# Shaping a nanobody against a bacterial HIT family protein

A tryptophan, with its broad indole ring, sat among the nonpolar side chains of a helix on the target, a bacterial HIT family protein. Nearby ran a short strand ending in acidic residues. A nanobody (VHH) was modelled against this surface and altered a few swaps at a time. All structures and binding outcomes here were computed, not measured.

Target sequence: MKTFGNFDPRSIVAEDDLFTLIWDKYPVSPGHLLIVVKRPVARFQELTDNERSRLMHWMAWSTDHLYSTLQPKPDGINFGLNDGEAAGQTVGQLHFHMIPRYRGDAPDPRGGVRFVLPERARYW

Starting nanobody: QVKLEESGGGLVQAGGSLRLSCAASGRTSSLGLMGWFRQTPGKERELVAAIIGPYDTTHYADSVKGRFTISRDNAKSTVYLQMNSLKPEDTAVYYCAARSFFEPDLYWGPGTQVTVSS

In silico complex, binder last:
């Protein structure tokens, strides 16, 4: 699997010494954001404790800013990571997805992330 | 809305120095990128240097690394470009640019001419 390579600074939403935040190139929804680790590591277990803590900070920071700045304002967010090829990882550099959700964007949003396995997702 | 006002351009001899300043006004509390681009006639604007927040990570074009330094004041609404060891090739119109964290488009200043004579 390939990494992201270098980002054009104009495409960077925010960054620090450990992570770069970019818009997803193939957004699922308006405001679909990626939190990308700067080290060329692929798997969640390869993150340092410092990186894991900083990832949580970026999730919180991004949540606040997505709700306060996007128009229309999101009504919810799905959070997720594809860790490994079996989970659908296609890029060999860890990136955490934040997918804003909008009332009415799906006919029935129940299940959320359970639909990674659609035939087993329903519990109702 | 953000308004950008540049200063510090002018004529300088090769080997000399200039300091560009760009003050932002208006909605400045969420500026995620501030930076400098330059343009010569017949060419695209090219990135010279940028500061990307909230932790002020710096980026430089290869052609200016080691000679130019970008910085932002404590209030993060003014960006500076210290240009040392200037070369005739640095002659261009320099544009200040800025963007909020979650907006796709850059705001641009009117530009300031920098002319480096040999």
């Amino acid at each position: 699997m390939k990494t992201f390579g270098n980002f054009d600074p104009r495409s960077i939403v925010a960054e620090d010494d450990l992570f770069t935040l970019i818009w997803d190139k193939y957004p699922v929804s308006p405001g679909h954001l990626l939190i990308v680790v700067k080290r060329p590591v692929a798997r969640f277990q390869e993150l340092t404790d410092n990186e894991r803590s900083r990832l949580m900070h970026w999730m919180a920071w991004s949540t606040d800013h997505l709700y306060s700045t996007l128009q229309p304002k999101p009504d919810g967010i799905n959070f997720g990571l594809n860790d490994g090829e079996a989970a659908g990882q296609t890029v060999g550099q860890l990136h955490f997805h934040m997918i804003p959700r909008y009332r009415g964007d799906a006919p029935d949003p129940r299940g959320g992330v359970r639909f990674v396995l659609p035939e087993r997702a329903r519990y109702w | 809305q953000v308004k950008l006002e540049e200063s510090g351009g002018g004529l300088v001899q090769a080997g000399g120095s200039l300091r560009l300043s760009c003050a932002a006004s208006g909605r400045t509390s969420s500026l995620g990128l501030m930076g400098w681009f330059r343009q010569t006639p017949g060419k695209e604007r090219e990135l010279v240097a940028a500061i990307i927040g909230p932790y002020d990570t710096t980026h430089y074009a290869d052609s200016v690394k080691g000679r130019f330094t970008i910085s932002r004041d404590n209030a993060k609404s003014t960006v500076y470009l210290q240009m040392n060891s200037l070369k005739p090739e640095d002659t261009a119109v320099y544009y200040c640019a800025a963007r909020s964290f979650f907006e796709p488009d850059l705001y641009w200043g009117p530009g300031t001419q920098v002319t480096v004579s040999s």

Numbering runs sequentially along each chain and follows no antibody scheme. Initially, the nanobody's CDR3 loop met the helix, CDR2 lay along the strand, and framework residues Phe37 and Leu47 touched target Arg10 and Pro9, respectively. Each design was compared with the parent sequence, the best so far, and its swaps were discarded unless it became the new parent. Swapped residues always belong to the nanobody.

## Lysine in place of Tyr55, tryptophan in place of Phe101

Tyr55 in CDR2 rested on target Asp16 and Trp58, and Phe101 in CDR3 on target Val13, Ala14 and Trp61. By the model, this design was far less likely to bind. No reliable pose emerged; the larger indole may have been hard to accommodate, but lysine could equally have been responsible.

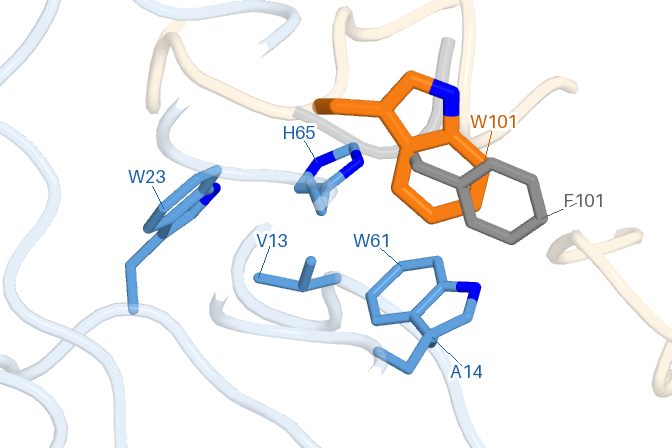
Tryptophan (orange) in place of Phe101 (gray), with target residues in blue, including Val13, Ala14 and Trp61. In every panel, a dashed line is a polar contact in that particular model; the discussion ignores those that don't recur across predictions.

## Tyrosine in place of Pro54, leucine in place of Phe102

Pro54 touched target Trp58. Phe102 filled a hydrophobic patch made of target Val13, Trp23, Leu33, Trp61, His65 and Leu66. Binding became far less likely in the model, which could not settle on a pose. Removing proline may have loosened CDR2 while leucine covered less of the patch.

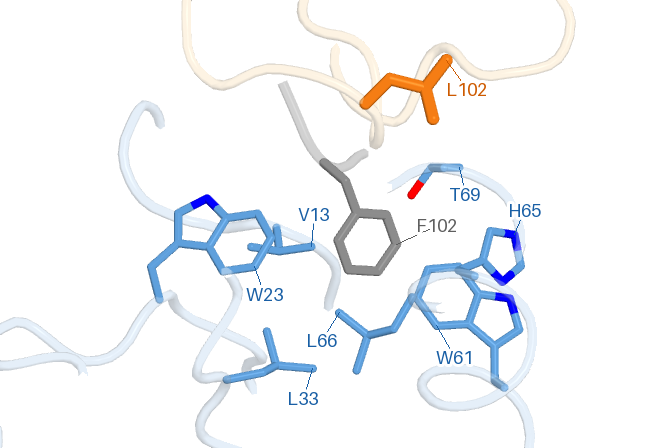
Leucine in place of Phe102, laid onto the parent pose near target Trp23 and Trp61.

## Phenylalanine in place of Tyr55, leucine in place of Phe102

These swaps removed the hydroxyl from the ring against target Asp16 and Trp58, and the ring from the hydrophobic patch. The model judged the design less likely to bind. Phe55 kept both neighbours, whereas Leu102 gained target Thr69 but lost Trp23 and Trp61, suggesting that a short, branched chain fitted the patch poorly.

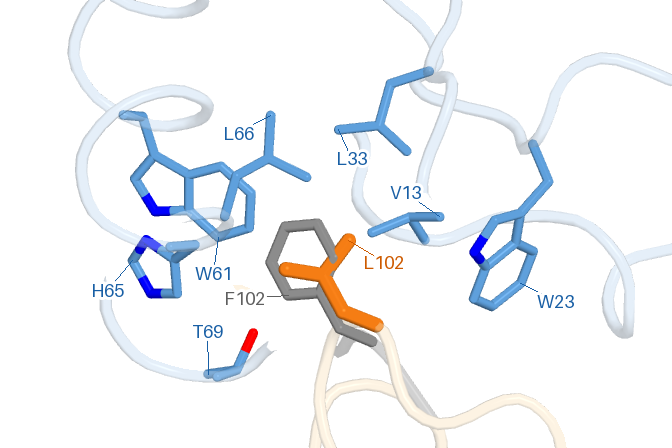
Leucine in place of Phe102, among target Val13, Trp23, Trp61 and Thr69.

## Histidine in place of Thr57, methionine in place of Phe101

Thr57 in CDR2 touched target Glu15, while Phe101 bridged strand and helix. The pair was predicted to be far less likely to bind. The new histidine hydrogen-bonded to the backbone of target Asp16 and Asp17, but Met101 retained only Trp61. Losing the ring's contact with the strand may have outweighed those bonds.

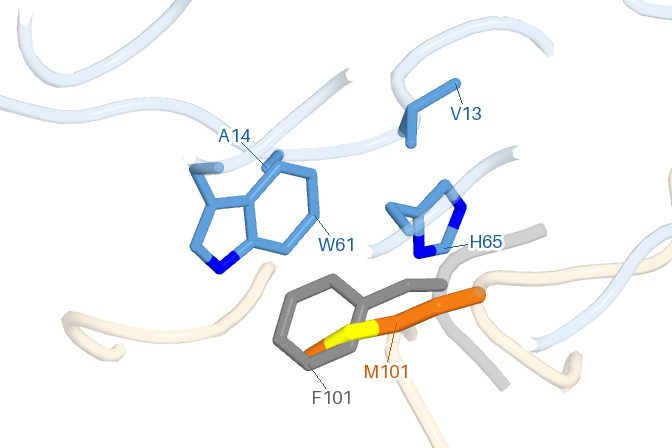
Methionine in place of Phe101, beside target Val13, Ala14 and Trp61.

## Isoleucine in place of Thr57, methionine in place of Phe102

Thr57 had only target Glu15 for a partner, and Phe102 occupied the hydrophobic patch. By the model, this design was more likely to bind, and it became the parent sequence. Ile57 added target Asp16. Met102 gave up target Leu33 and gained Thr69 while keeping both tryptophans, perhaps because its long, flexible chain could follow the surface. Either swap might have supplied the gain.

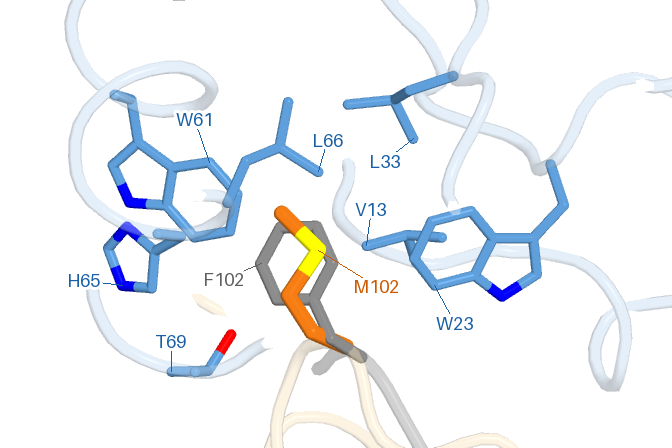
Methionine in place of Phe102, among target Trp23, Trp61, Leu66 and Thr69.

## Tryptophan in place of Tyr55, phenylalanine in place of Ile57, histidine in place of Arg99

Tyr55 and Ile57 flanked target Asp16, and Arg99 in CDR3 hydrogen-bonded to the backbone of target Arg10 and Ile12. The model found binding far less likely and offered no dependable pose. Histidine probably lacked arginine's reach, and the larger rings may have crowded CDR2.

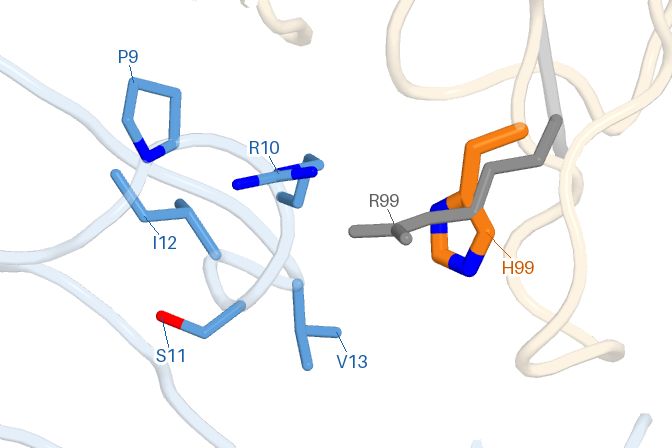
Histidine in place of Arg99, overlaid on the parent pose near target Arg10 and Ile12.

## Threonine in place of Ile57, alanine in place of Met102

Ile57 lay against target Glu15 and Asp16, while Met102 spanned the hydrophobic patch. The predicted chance of binding fell sharply. Thr57 lost Asp16, and Ala102 touched only target Thr69. Because the starting nanobody also had Thr57, the emptied patch was the likelier cause.

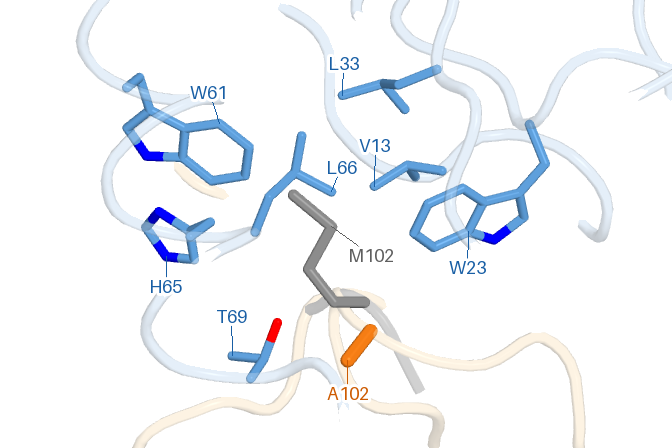
Alanine in place of Met102, facing target Trp61, Leu66 and Thr69.

## Serine in place of Ile52, aspartate in place of Tyr55, leucine in place of Arg99

Ile52 in CDR2 covered target Ile12, Ala14 and Glu15, Tyr55 adjoined Asp16, and Arg99 bonded to the target backbone. This combination was far less likely to bind, by the model, and its placement was uncertain. Serine offered less nonpolar surface, aspartate risked repelling Asp16, and leucine's side chain could donate no hydrogen bonds.

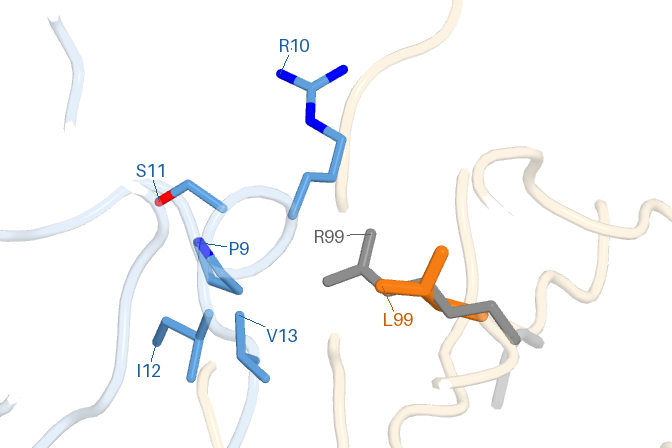
Leucine in place of Arg99, set on the parent pose beside target Arg10 and Ile12.

## Aspartate in place of Ile52, leucine in place of Met102

Both original residues made nonpolar contacts, Ile52 on the strand and Met102 in the patch. The model rated binding far less likely, with no trustworthy pose. Burying a carboxylate near target Glu15 would probably have been costly, and leucine had already appeared in weaker designs.

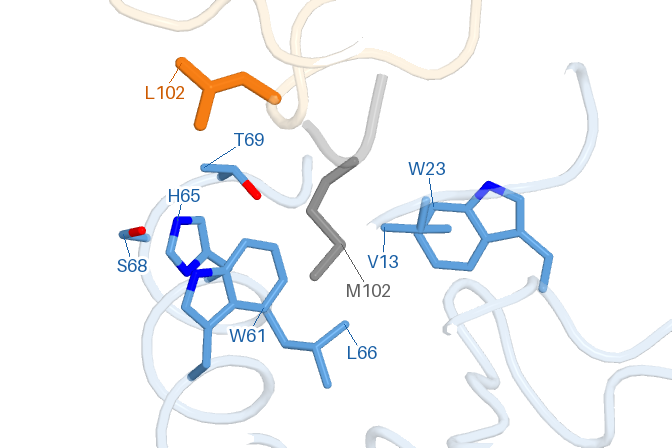
Leucine in place of Met102, superimposed on the parent pose near target Trp23 and Trp61.

## Phenylalanine in place of Ala50, proline in place of Ile57, tyrosine in place of Phe101

Ala50 in CDR2 grazed target Pro9, Ile57 touched Glu15 and Asp16, and Phe101 met Ala14 and Trp61. Together the swaps left the modelled nanobody far less likely to bind. No convincing pose explained why, although added bulk at 50 or proline at 57 could have distorted CDR2.

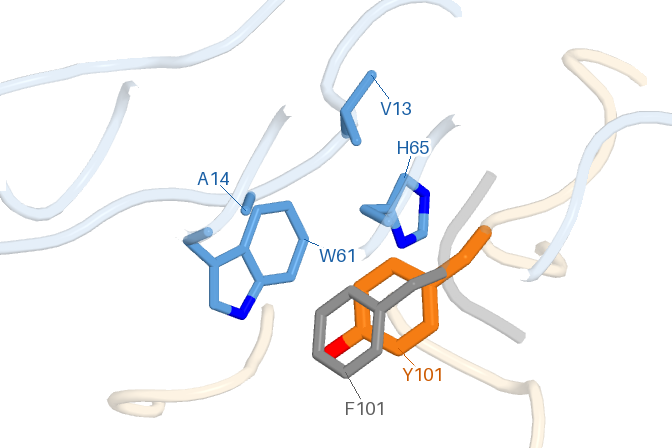
Tyrosine in place of Phe101, near target Ala14, Trp61 and His65.

## Tyrosine in place of Ile52, tyrosine in place of Phe101

Ile52 and Phe101 shared target Ala14 as a neighbour. Binding was computed to be far less likely, and the complex remained unresolved. A ring at 52 may have been too large for the space against the strand.

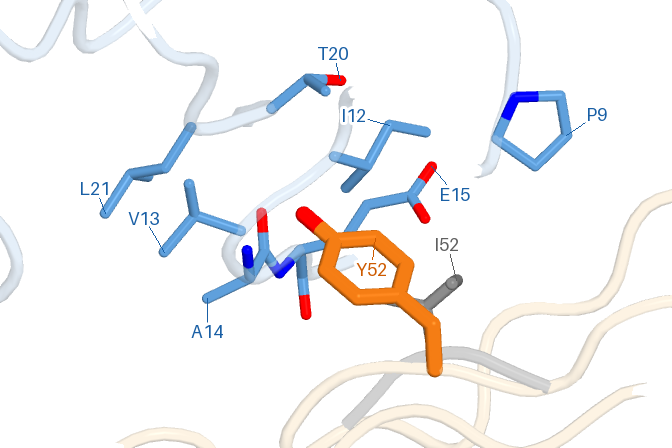
Tyrosine in place of Ile52, laid onto the parent pose beside target Ile12, Ala14 and Glu15.

## Threonine in place of Leu33, phenylalanine in place of Tyr55, tyrosine in place of Arg99

The nanobody's Leu33, in CDR1, brushed target Pro9 and Arg10. Tyr55 touched target Asp16 and Trp58, and Arg99 held the backbone of Arg10 and Ile12. The model made this design far less likely to bind and could not place it securely. Tyrosine plausibly failed to reproduce arginine's hydrogen bonds, though that swap was not isolated.

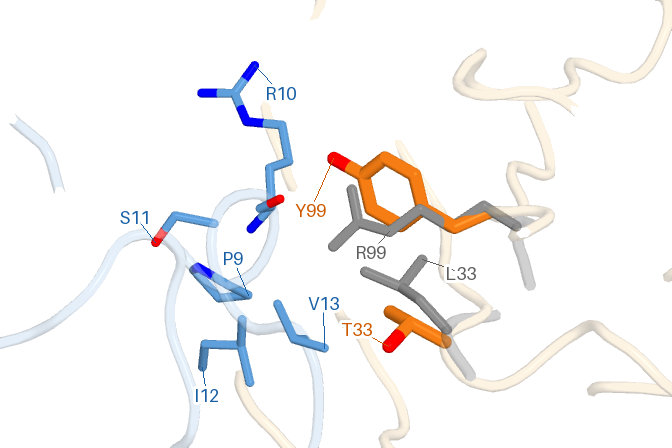
Tyrosine in place of Arg99 and threonine in place of Leu33, overlaid on the parent pose near target Pro9, Arg10 and Ile12.

## Tyrosine in place of Pro54, phenylalanine in place of Tyr55

Both original residues leaned on target Trp58. Predicted binding became far less likely, without a credible pose. Phe55 had preserved its contacts in an earlier design, so suspicion fell mainly on the loss of proline's constraint on the loop.

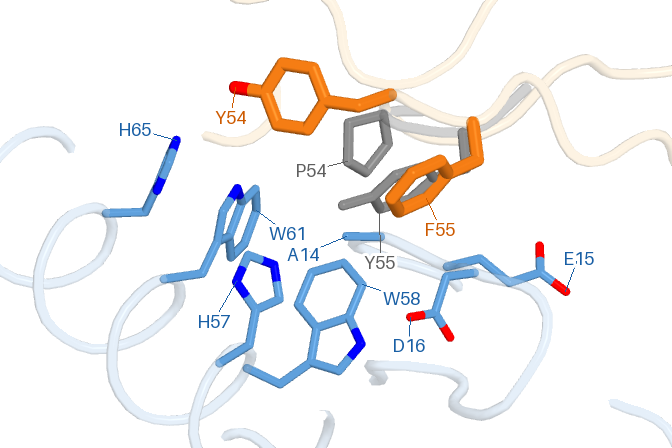
Tyrosine in place of Pro54 and phenylalanine in place of Tyr55, set on the parent pose near target Asp16 and Trp58.

## Tyrosine in place of Phe101, leucine in place of Glu103

Phe101 touched target Ala14 and Trp61, while Glu103 in CDR3 had no lasting partner. The model judged this design more likely to bind, making it the parent sequence. Tyr101 added target Val13 and Leu103 reached Thr69. Met102 exchanged target Trp23 for Leu33, and Arg99 and Pro104 now touched Trp23. Trading an idle charge for nonpolar surface probably helped, and the earlier setbacks with Tyr101 may have come from its companion swaps.

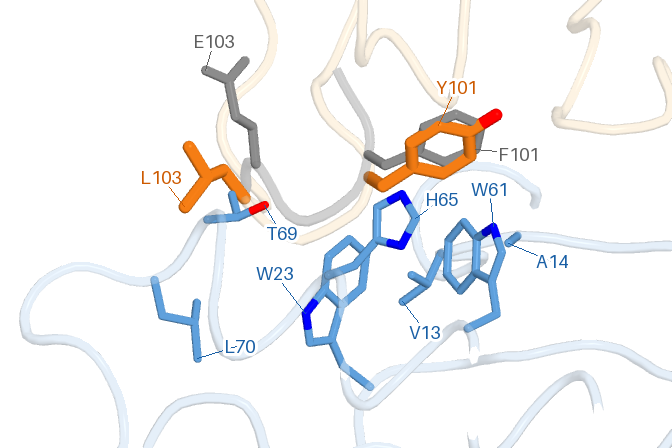
Tyrosine in place of Phe101 and leucine in place of Glu103, near target Val13, Trp61 and Thr69.

## Arginine in place of Tyr55, alanine in place of Leu103

Tyr55 lay on target Asp16 and Trp58, and Leu103 on Thr69. This design was less likely to bind, by the model. Arg55 formed a salt bridge with target Asp17 but approached target Arg54, whose like charge may have offset it. Ala103 lost Thr69, and the recent rearrangement around target Trp23 was reversed.

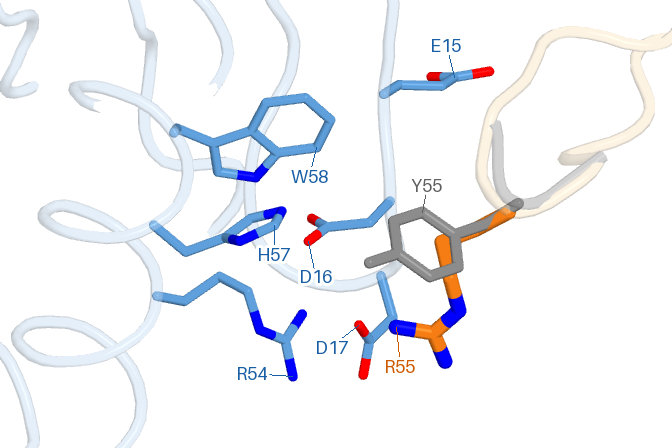
Arginine in place of Tyr55, among target Asp16, Asp17 and Arg54.

## Threonine in place of Ile57, alanine in place of Met102, in the newer parent

Ile57 still touched target Glu15 and Asp16, and Met102 ran from Val13 to Thr69. In the model, binding was far less likely. Thr57 kept only Glu15. Ala102 touched Thr69 and made a backbone hydrogen bond to target Trp23, while Leu103 lost its contact. That bond apparently could not compensate for the vacated patch.

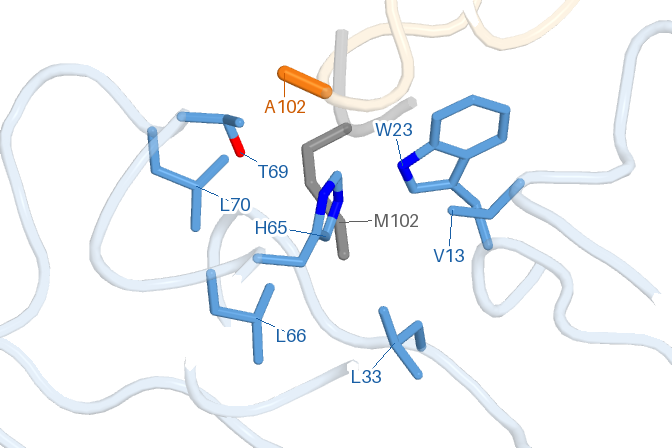
Alanine in place of Met102, near target Trp23, Leu66 and Thr69.

## Phenylalanine in place of Leu33, valine in place of Tyr55, phenylalanine in place of Leu106

The nanobody's Leu33 skimmed target Pro9 and Arg10, Tyr55 touched Asp16 and Trp58, and Leu106 in CDR3 made no persistent contact. The result was predicted to be more likely to bind and became the parent sequence. Phe33 remained peripheral and Val55 kept only Asp16, but Phe106 settled against Arg10, and Ile52 regained target Pro9. Aromatic rings pair well with arginine, so Phe106 was a plausible, though unproven, source of the gain.

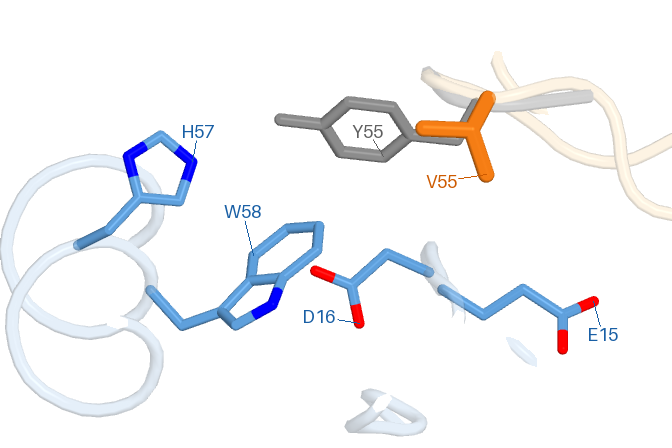
Valine in place of Tyr55, beside target Asp16 and Trp58.

## Leucine in place of Ile57, phenylalanine in place of Arg99

Ile57 touched target Glu15 and Asp16, while Arg99 combined its backbone bonds with contact to target Trp23. The model considered this design far less likely to bind and found no firm pose. Phenylalanine could not supply those hydrogen bonds, which seemed a greater loss than the change between isomers at 57.

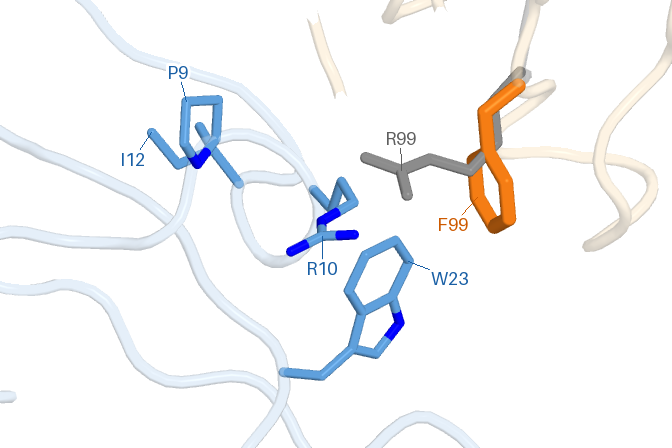
Phenylalanine in place of Arg99, laid onto the parent pose near target Arg10, Ile12 and Trp23.

## What the target favored

The best design carried Phe33, Val55, Ile57, Tyr101, Met102, Leu103 and Phe106. By the model, it was far more likely to bind than the starting nanobody, and its interface was predicted with confidence.

Final nanobody: QVKLEESGGGLVQAGGSLRLSCAASGRTSSLGFMGWFRQTPGKERELVAAIIGPVDITHYADSVKGRFTISRDNAKSTVYLQMNSLKPEDTAVYYCAARSYMLPDFYWGPGTQVTVSS

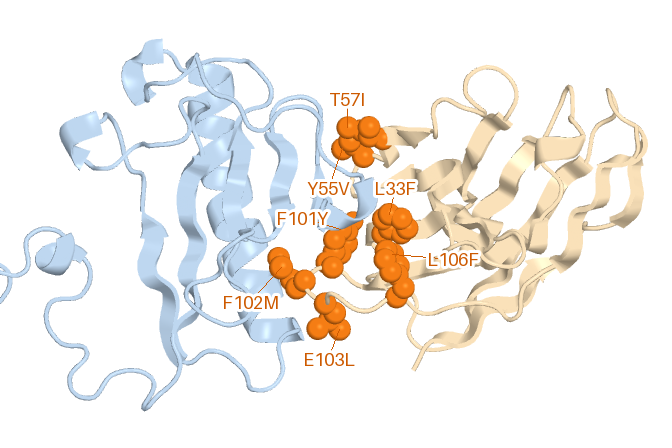
The final complex, with the target pale blue, the nanobody pale orange and the changed side chains as orange spheres.

In CDR3, the predictions favored a long, flexible nonpolar chain at 102, filling the patch around target Val13, Trp61 and Leu66, and a phenylalanine or tyrosine ring at 101, against Ala14 and Trp61. Leucine at 103 and phenylalanine at 106 extended the interface to target Thr69 and Arg10. Arg99 anchored the loop to the target backbone, and every design lacking it scored far worse, though always with other swaps present.

In CDR2, the predictions favored keeping Ile52 on the strand, Pro54 on target Trp58, and the hydrogen bonds from the Gly53 backbone and His59 to target Glu15, the last two untested by swaps. Compact, branched nonpolar residues suited 55 and 57. The changes to avoid, as far as combined swaps could show, were alanine or leucine at 102, polar or bulky residues at 52, charge at 55, and loss of Pro54 or Arg99.